Designing a minibinder against a Chryseobacterium surface-adhesin E family protein

How do you grip a surface where oily and aromatic side chains lie among charges of both signs? That is the problem posed by this largely β-strand site on a surface-adhesin E family protein from Chryseobacterium. A binder has to cover the nonpolar patches without stranding the charges around them. All structures and binding outcomes here are model predictions, not laboratory measurements.

The target: MKKPLLILILFPTSFFAQSEWKFVGADSEDARYYIKDTSKKSYSEDITFWVKIDDADKVVKTKKGRITKKGTSTKQFWKANCNEKTIEIISITKYSSTGKVLWSDSFPSLPKPVVPDSIGEAVFYEGCTYISN

Our starting point, a helical minibinder of 91 residues: VDEEEETLEKVEEFLEEYEEVADDEEIDLKEVARKAYNELKAYPSHFPELLKKLEKILSAEDPEEVKEKFREFSRLVYYYYYERKLFALKQ

Here is the predicted structure of the unmutated complex.
């Protein structure tokens, strides 16, 4: 019985990973927070990621009664330092409830300390933990 | 409740009303700016940079200058608003 010559051909078939919005949590006003595309450059302590914030619908009293005001959303580009425990909002894009871009802008901001027990802390640790994995 | 947060929320609501109709209707940007100014002047030490930007809008005569300065004002309002939102307690 002849042993077949096994030529091991390695095909990289698992490299079509797509980054998706990952739910992080909600704040006390029911805004929903998502994270995407966490990245770290070599030699930098900073990481970057996108944060999507979906505002809850609101019931608003008007002169003609109560109406439901549809929630808007933002996509924000964040920079964080996992060692110093700071966050910084670099840019914000705001969307209407129907997904239309209302405005987009960048900010010369300063790093701010992460506030304990805040929704900002939850997003920060989600980004920092993702890089560690 | 913090007066800074309540005032900022009211001003942000004025901006959202404008944004919802800006493509379809003519909006008086100076009237929006005057509403925001009246809310913010009650506590002038809370957001002095917002008041300065509003004063520039209210004093401008060129409609294109009004639009540009209003955009600068609204950008700073949203920056403060979303920065404070990060401090909200998680559920």

Every mutation is in the binder, and each variant is made from and compared with the best design so far.

1. We begin with E12→Q/K85→P. E12, in helix 1, forms a salt bridge with target K94, while K85, in helix 4, pairs with the target's acidic D27, E29 and D55. The variant ranks far worse, and the model cannot place it reliably. Both charges are gone, and proline may also distort the end of helix 4.

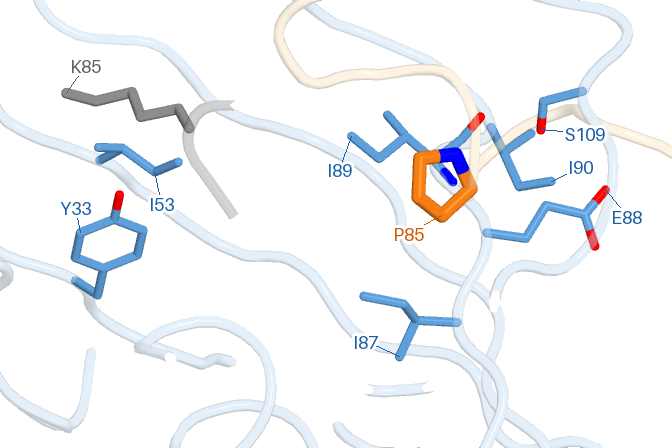
K85→P, laid onto the earlier design's pose near target Y33, I53 and I89, with the old side chain gray, the new one orange and target residues blue. In every panel, a dashed line is a polar contact in that particular model; the discussion ignores those that don't recur across predictions.

2. Next comes E9→W/E19→W/K85→M/L86→P. E9 sits near the like-charged target E29, E19 holds target K94 and W103, and K85 meets the acidic cluster. L86 rests against target W78, I87 and I89, its backbone hydrogen-bonding to S118 and G120. Predicted binding is far weaker, again without a trustworthy pose. Proline lacks a backbone NH, which makes it a suspect, but any of the mutations could contribute.

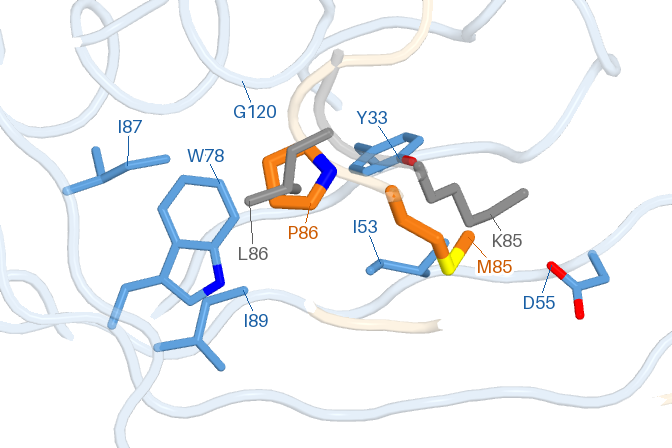
L86→P and K85→M, with target D55, W78, I89 and G120.

3. In R75→F/L89→E, the helix 4 arginine lies on target F107 and pairs with D105, while the tail leucine touches target D117. This variant is less likely to bind, by the model, and is set aside. F75 spreads over target D105 through P108, while E89 keeps its backbone bond to target S28 but leaves D117. An extra acid in that acidic neighborhood may be the cost.

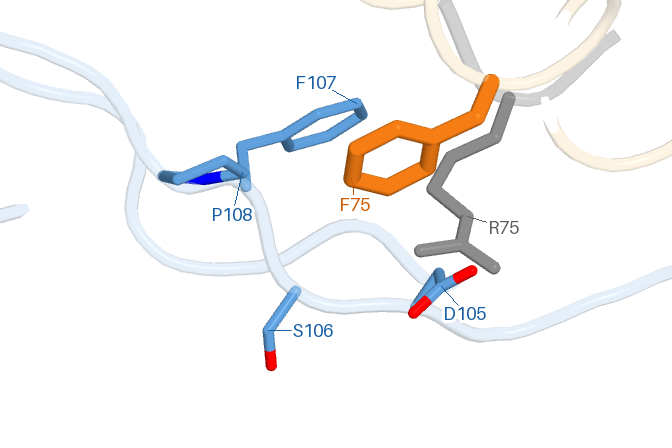
R75→F, with target D105, S106, F107 and P108.

4. Now consider E13→D/F87→Q. E13, in helix 1, has no lasting contact, and F87, at the end of helix 4, leans on target V115. The pair is predicted to strengthen binding and becomes the best design so far. D13 forms salt bridges with target K58 and K69, and Q87 still touches V115. The new charge pairing is a plausible, though untested, explanation.

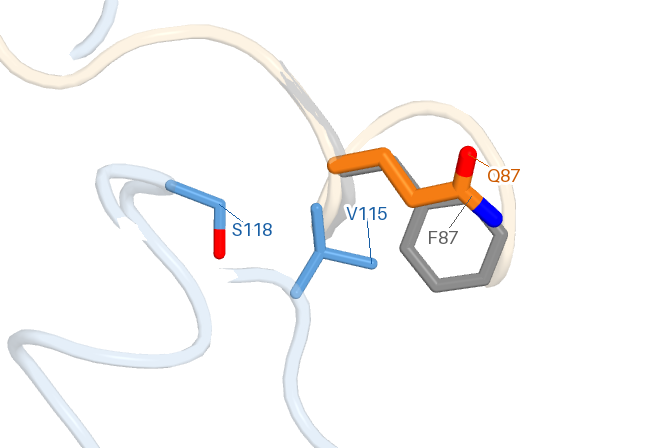
F87→Q, with target V115 and S118.

5. Then we have E19→M/Y79→F/Y82→S/E83→D. E19 engages target K94, L102 and W103. On helix 4, Y79 covers target F107 and S109, Y82 covers T74 and I92, and E83 pairs with K112. The result ranks far worse. D83 keeps its salt bridge, but M19 loses K94 and W103, F79 loses S109, and S82 only grazes the target. Lost packing and charge pairing probably add up.

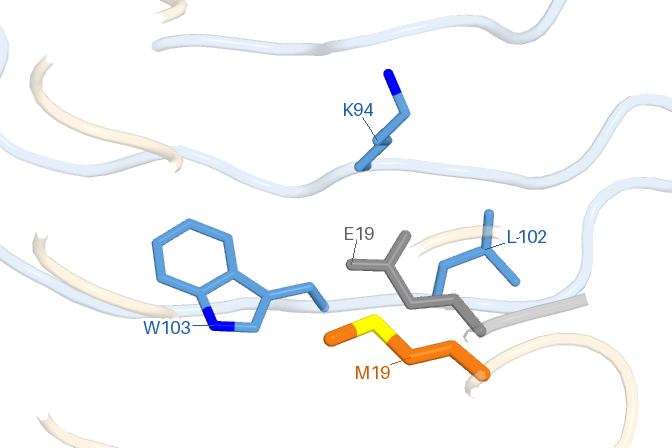
E19→M, with target K94, L102 and W103.

6. V1→M/K90→P alters both ends of the chain. V1 has no regular partner, while K90 bonds to the backbone of target D117 and touches I119 and A122. Predicted binding is stronger, so both mutations are carried forward. M1 remains free, P90 settles against target S118 and I119, and binder Q91 regains its packing on target A26. Proline may stiffen the tail in a useful shape.

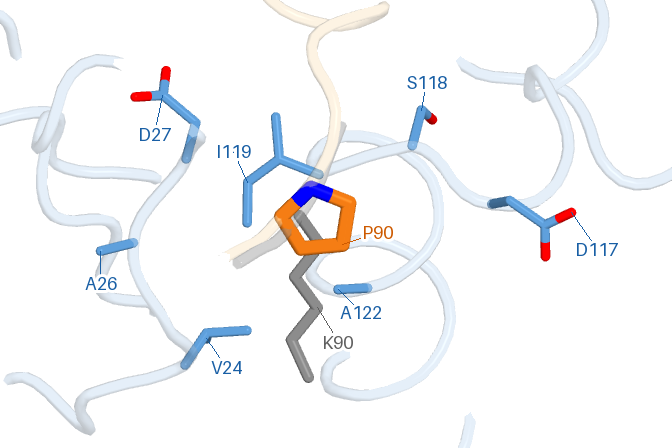
K90→P, with target A26, D117, S118 and I119.

7. What about L86→F/A88→L? L86 nestles against target W78 and G120, and A88, in the tail, touches target D27. Together they are predicted to diminish binding, and we keep neither. F86 additionally reaches target Y33, I53 and I89, and L88 reaches E29, with backbone bonds intact. More contact need not mean better fit: the ring may crowd its pocket, or leucine may suit acidic neighbors poorly.

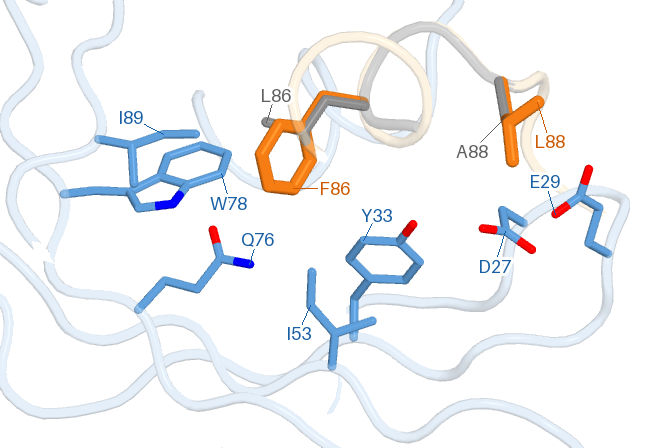
L86→F and A88→L, with target D27, E29, Y33, I53 and W78.

8. With E20→Q/R75→P, we change a helix 1 glutamate that hardly meets the target and the arginine lying on target D105 and F107. The ranking is about the same, so neither is adopted. Q20 stays peripheral, and P75 adds target W103 to its neighbors. Proline's compact ring seems to suit this aromatic patch, so the arginine's charge appears dispensable.

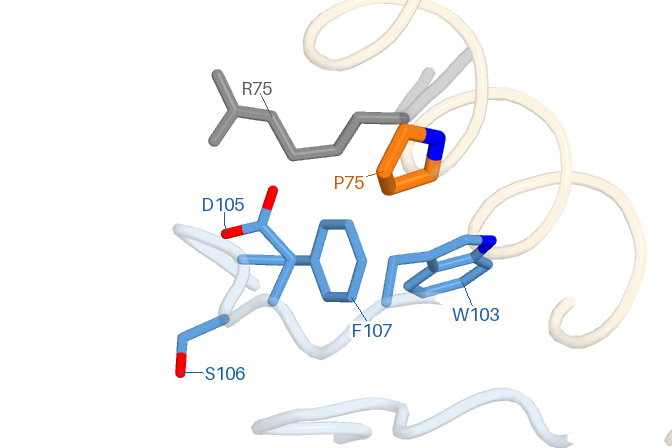
R75→P, with target W103, D105 and F107.

9. A88→Q/L89→P returns to the tail, where A88 touches target D27 and the two backbones bond to target I119 and S28, respectively. Predicted binding is essentially unchanged, and the best design so far stands. Both backbone bonds survive, and Q88 adds a hydrogen bond to S28. The main chain probably does most of the work here.

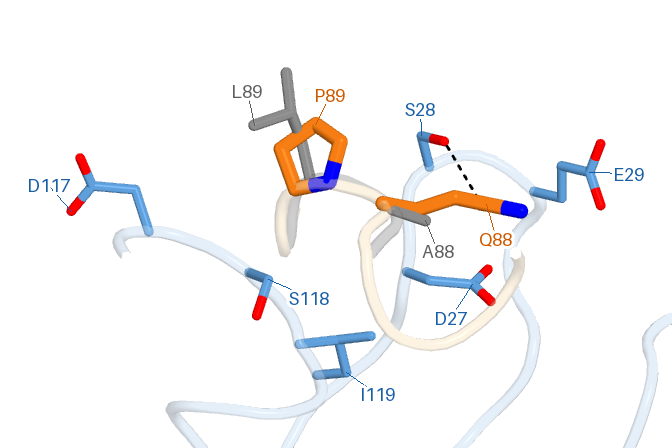
A88→Q and L89→P, with target D27, S28, E29 and I119.

10. Take E9→R/E12→I/I57→V/R75→P. E9 lies near target E29, E12 pairs with target K94, I57 in helix 3 makes no lasting contact, and R75 rests on target D105 and F107. The combination is predicted to boost binding and becomes the best design so far. R9 pairs with target D55 and hydrogen-bonds to T72, despite the nearby positive K58. I12 merely brushes T72, V57 stays clear, and P75 again adds W103. Since P75 brought no gain in variant 8, trading repulsion for attraction at position 9 is a tempting explanation, though nothing isolates it.

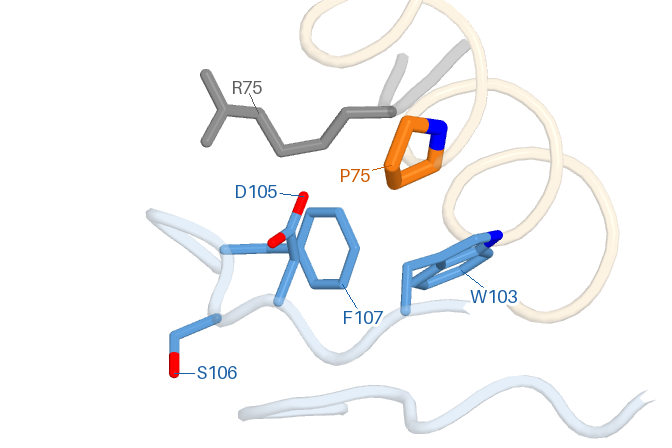
R75→P, with target W103, D105, S106 and F107.

11. E17→I/E20→Q replaces helix 1 glutamates that only skim target K69. The variant is about as likely to bind, by the model, and is not kept. I17 lies against K69, and Q20 bonds to the backbone of target T68 and K70. These gains may be offset as binder E16 and E19 loosen their hold on target K94.

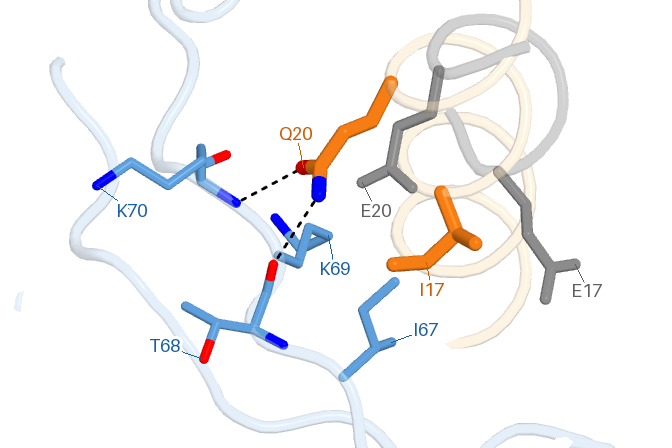
E17→I and E20→Q, with target T68, K69 and K70.

12. E16→D/E17→D shortens neighboring acids. E16 hydrogen-bonds to target T72 and pairs with K94, while E17 skims K69. Predicted binding holds level, and the glutamates stay. D16 preserves those polar links with less packing, and D17 pairs with K69. Charge may matter more than length along this edge.

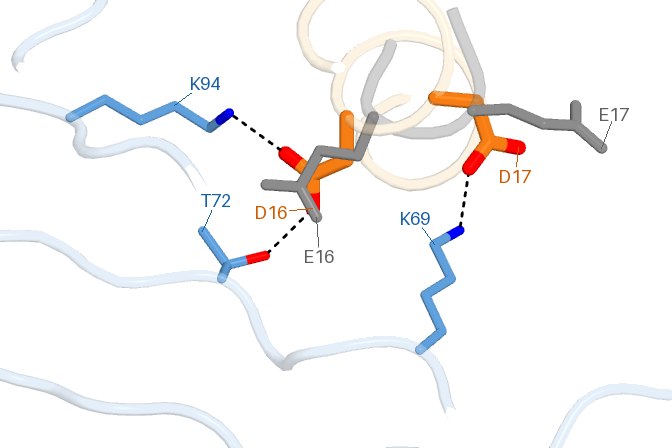
E16→D and E17→D, with target K69, T72 and K94.

13. In E4→P/E83→L, E4 has no steady partner and E83 forms a salt bridge with target K112. The variant ranks alongside the best design so far, without replacing it. P4 stays off the interface, while L83 touches target I89 and K112. Nonpolar packing may compensate for the lost charge pair.

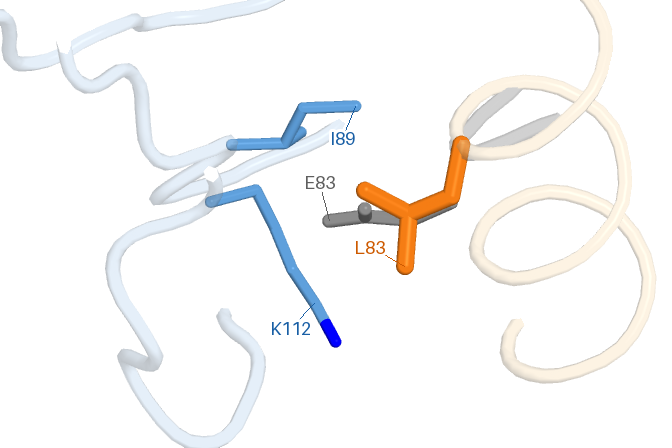
E83→L, with target I89 and K112.

14. S45→E/A88→Q combines a loop serine that has no regular target contact with the alanine beside target D27. The model sees no real change in binding, so we move on without them. E45 finds no partner, while Q88 hydrogen-bonds to target S28 and the backbone of E29. Such exposed bonds may simply replace bonds to water.

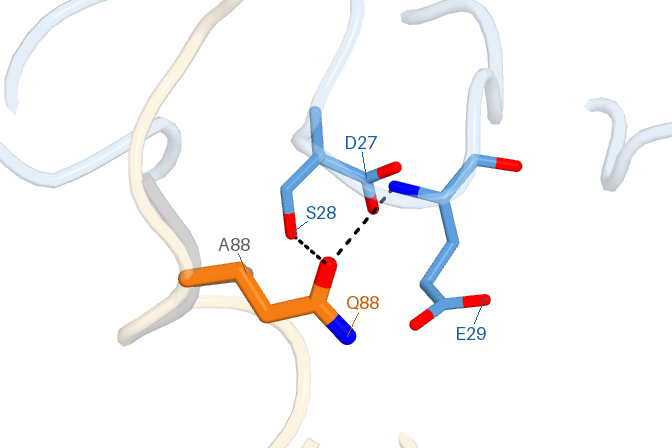
A88→Q, with target D27, S28 and E29.

15. R71→H/E83→R changes helix 4 residues that pair with target D105 and K112, respectively. Predicted binding is much the same, and neither mutation is retained. H71 loses steady contact, while R83 lies along K112 and bonds to the backbone of target L110. Neither salt bridge looks essential.

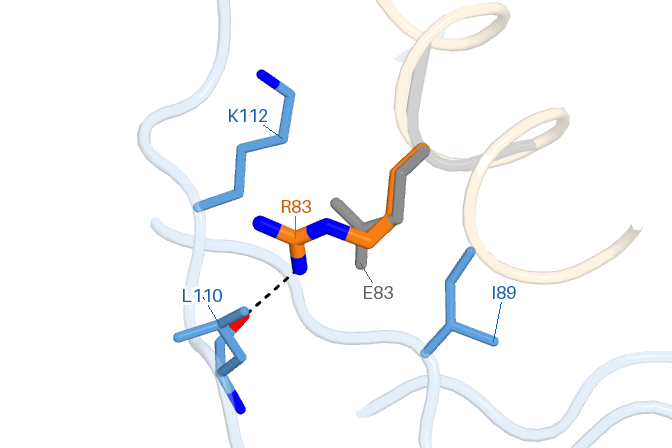
E83→R, with target I89, L110 and K112.

16. Y78→S/Y79→R replaces adjacent helix 4 tyrosines. Y78 covers target T72, K94 and W103, and Y79 covers I89, F107 and S109. The mutations are predicted to weaken binding and are dropped. S78 retains only W103, while R79 keeps F107 but shifts toward P108 and L110, leaving I89. Losing broad aromatic cover is the likely cause.

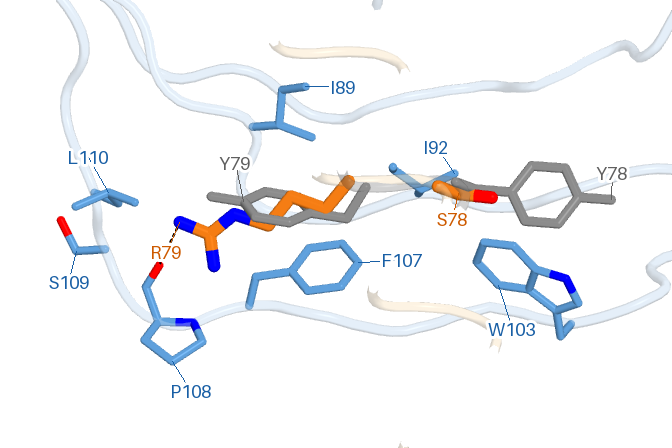
Y78→S and Y79→R, with target I89, W103, F107 and L110.

The best design overall is variant 10, which carries V1→M/E9→R/E12→I/E13→D/I57→V/R75→P/F87→Q/K90→P. It ranks far better than the start, and its interface is predicted with confidence.

Its sequence: MDEEEETLRKVIDFLEEYEEVADDEEIDLKEVARKAYNELKAYPSHFPELLKKLEKVLSAEDPEEVKEKFREFSPLVYYYYYERKLQALPQ

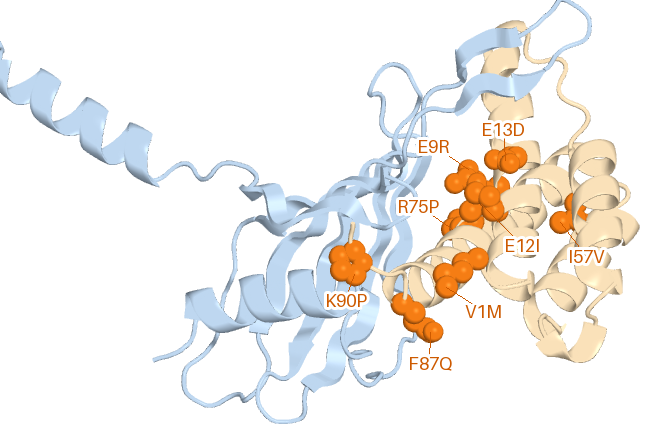
The whole final complex, with the target pale blue, the binder pale orange and side chains that differ from the start as orange spheres.

So what does this target want? With the caution that mutations always came in groups, the predictions favor a core built on helix 4. Tyrosines at binder positions 78, 79 and 82 cover the target's strands, leucine at 86 fits beside target W78, and proline at 75 sits well on target W103 and F107.

Around that core, they favor matched charges: binder K85 toward target D27 and E29, R9 toward target D55, and acids at 13, 16 and 19 toward target K58 and K94. The tail should keep its backbone bonds to target A26, S28 and I119, with proline a good choice at 90. Binder positions 17, 20, 71 and 83 appear forgiving.

The predictions argue against proline at 85 or 86 and against shrinking the tyrosines to serine. More tentatively, they discourage phenylalanine at 75 or 86, leucine at 88 and an acid at 89.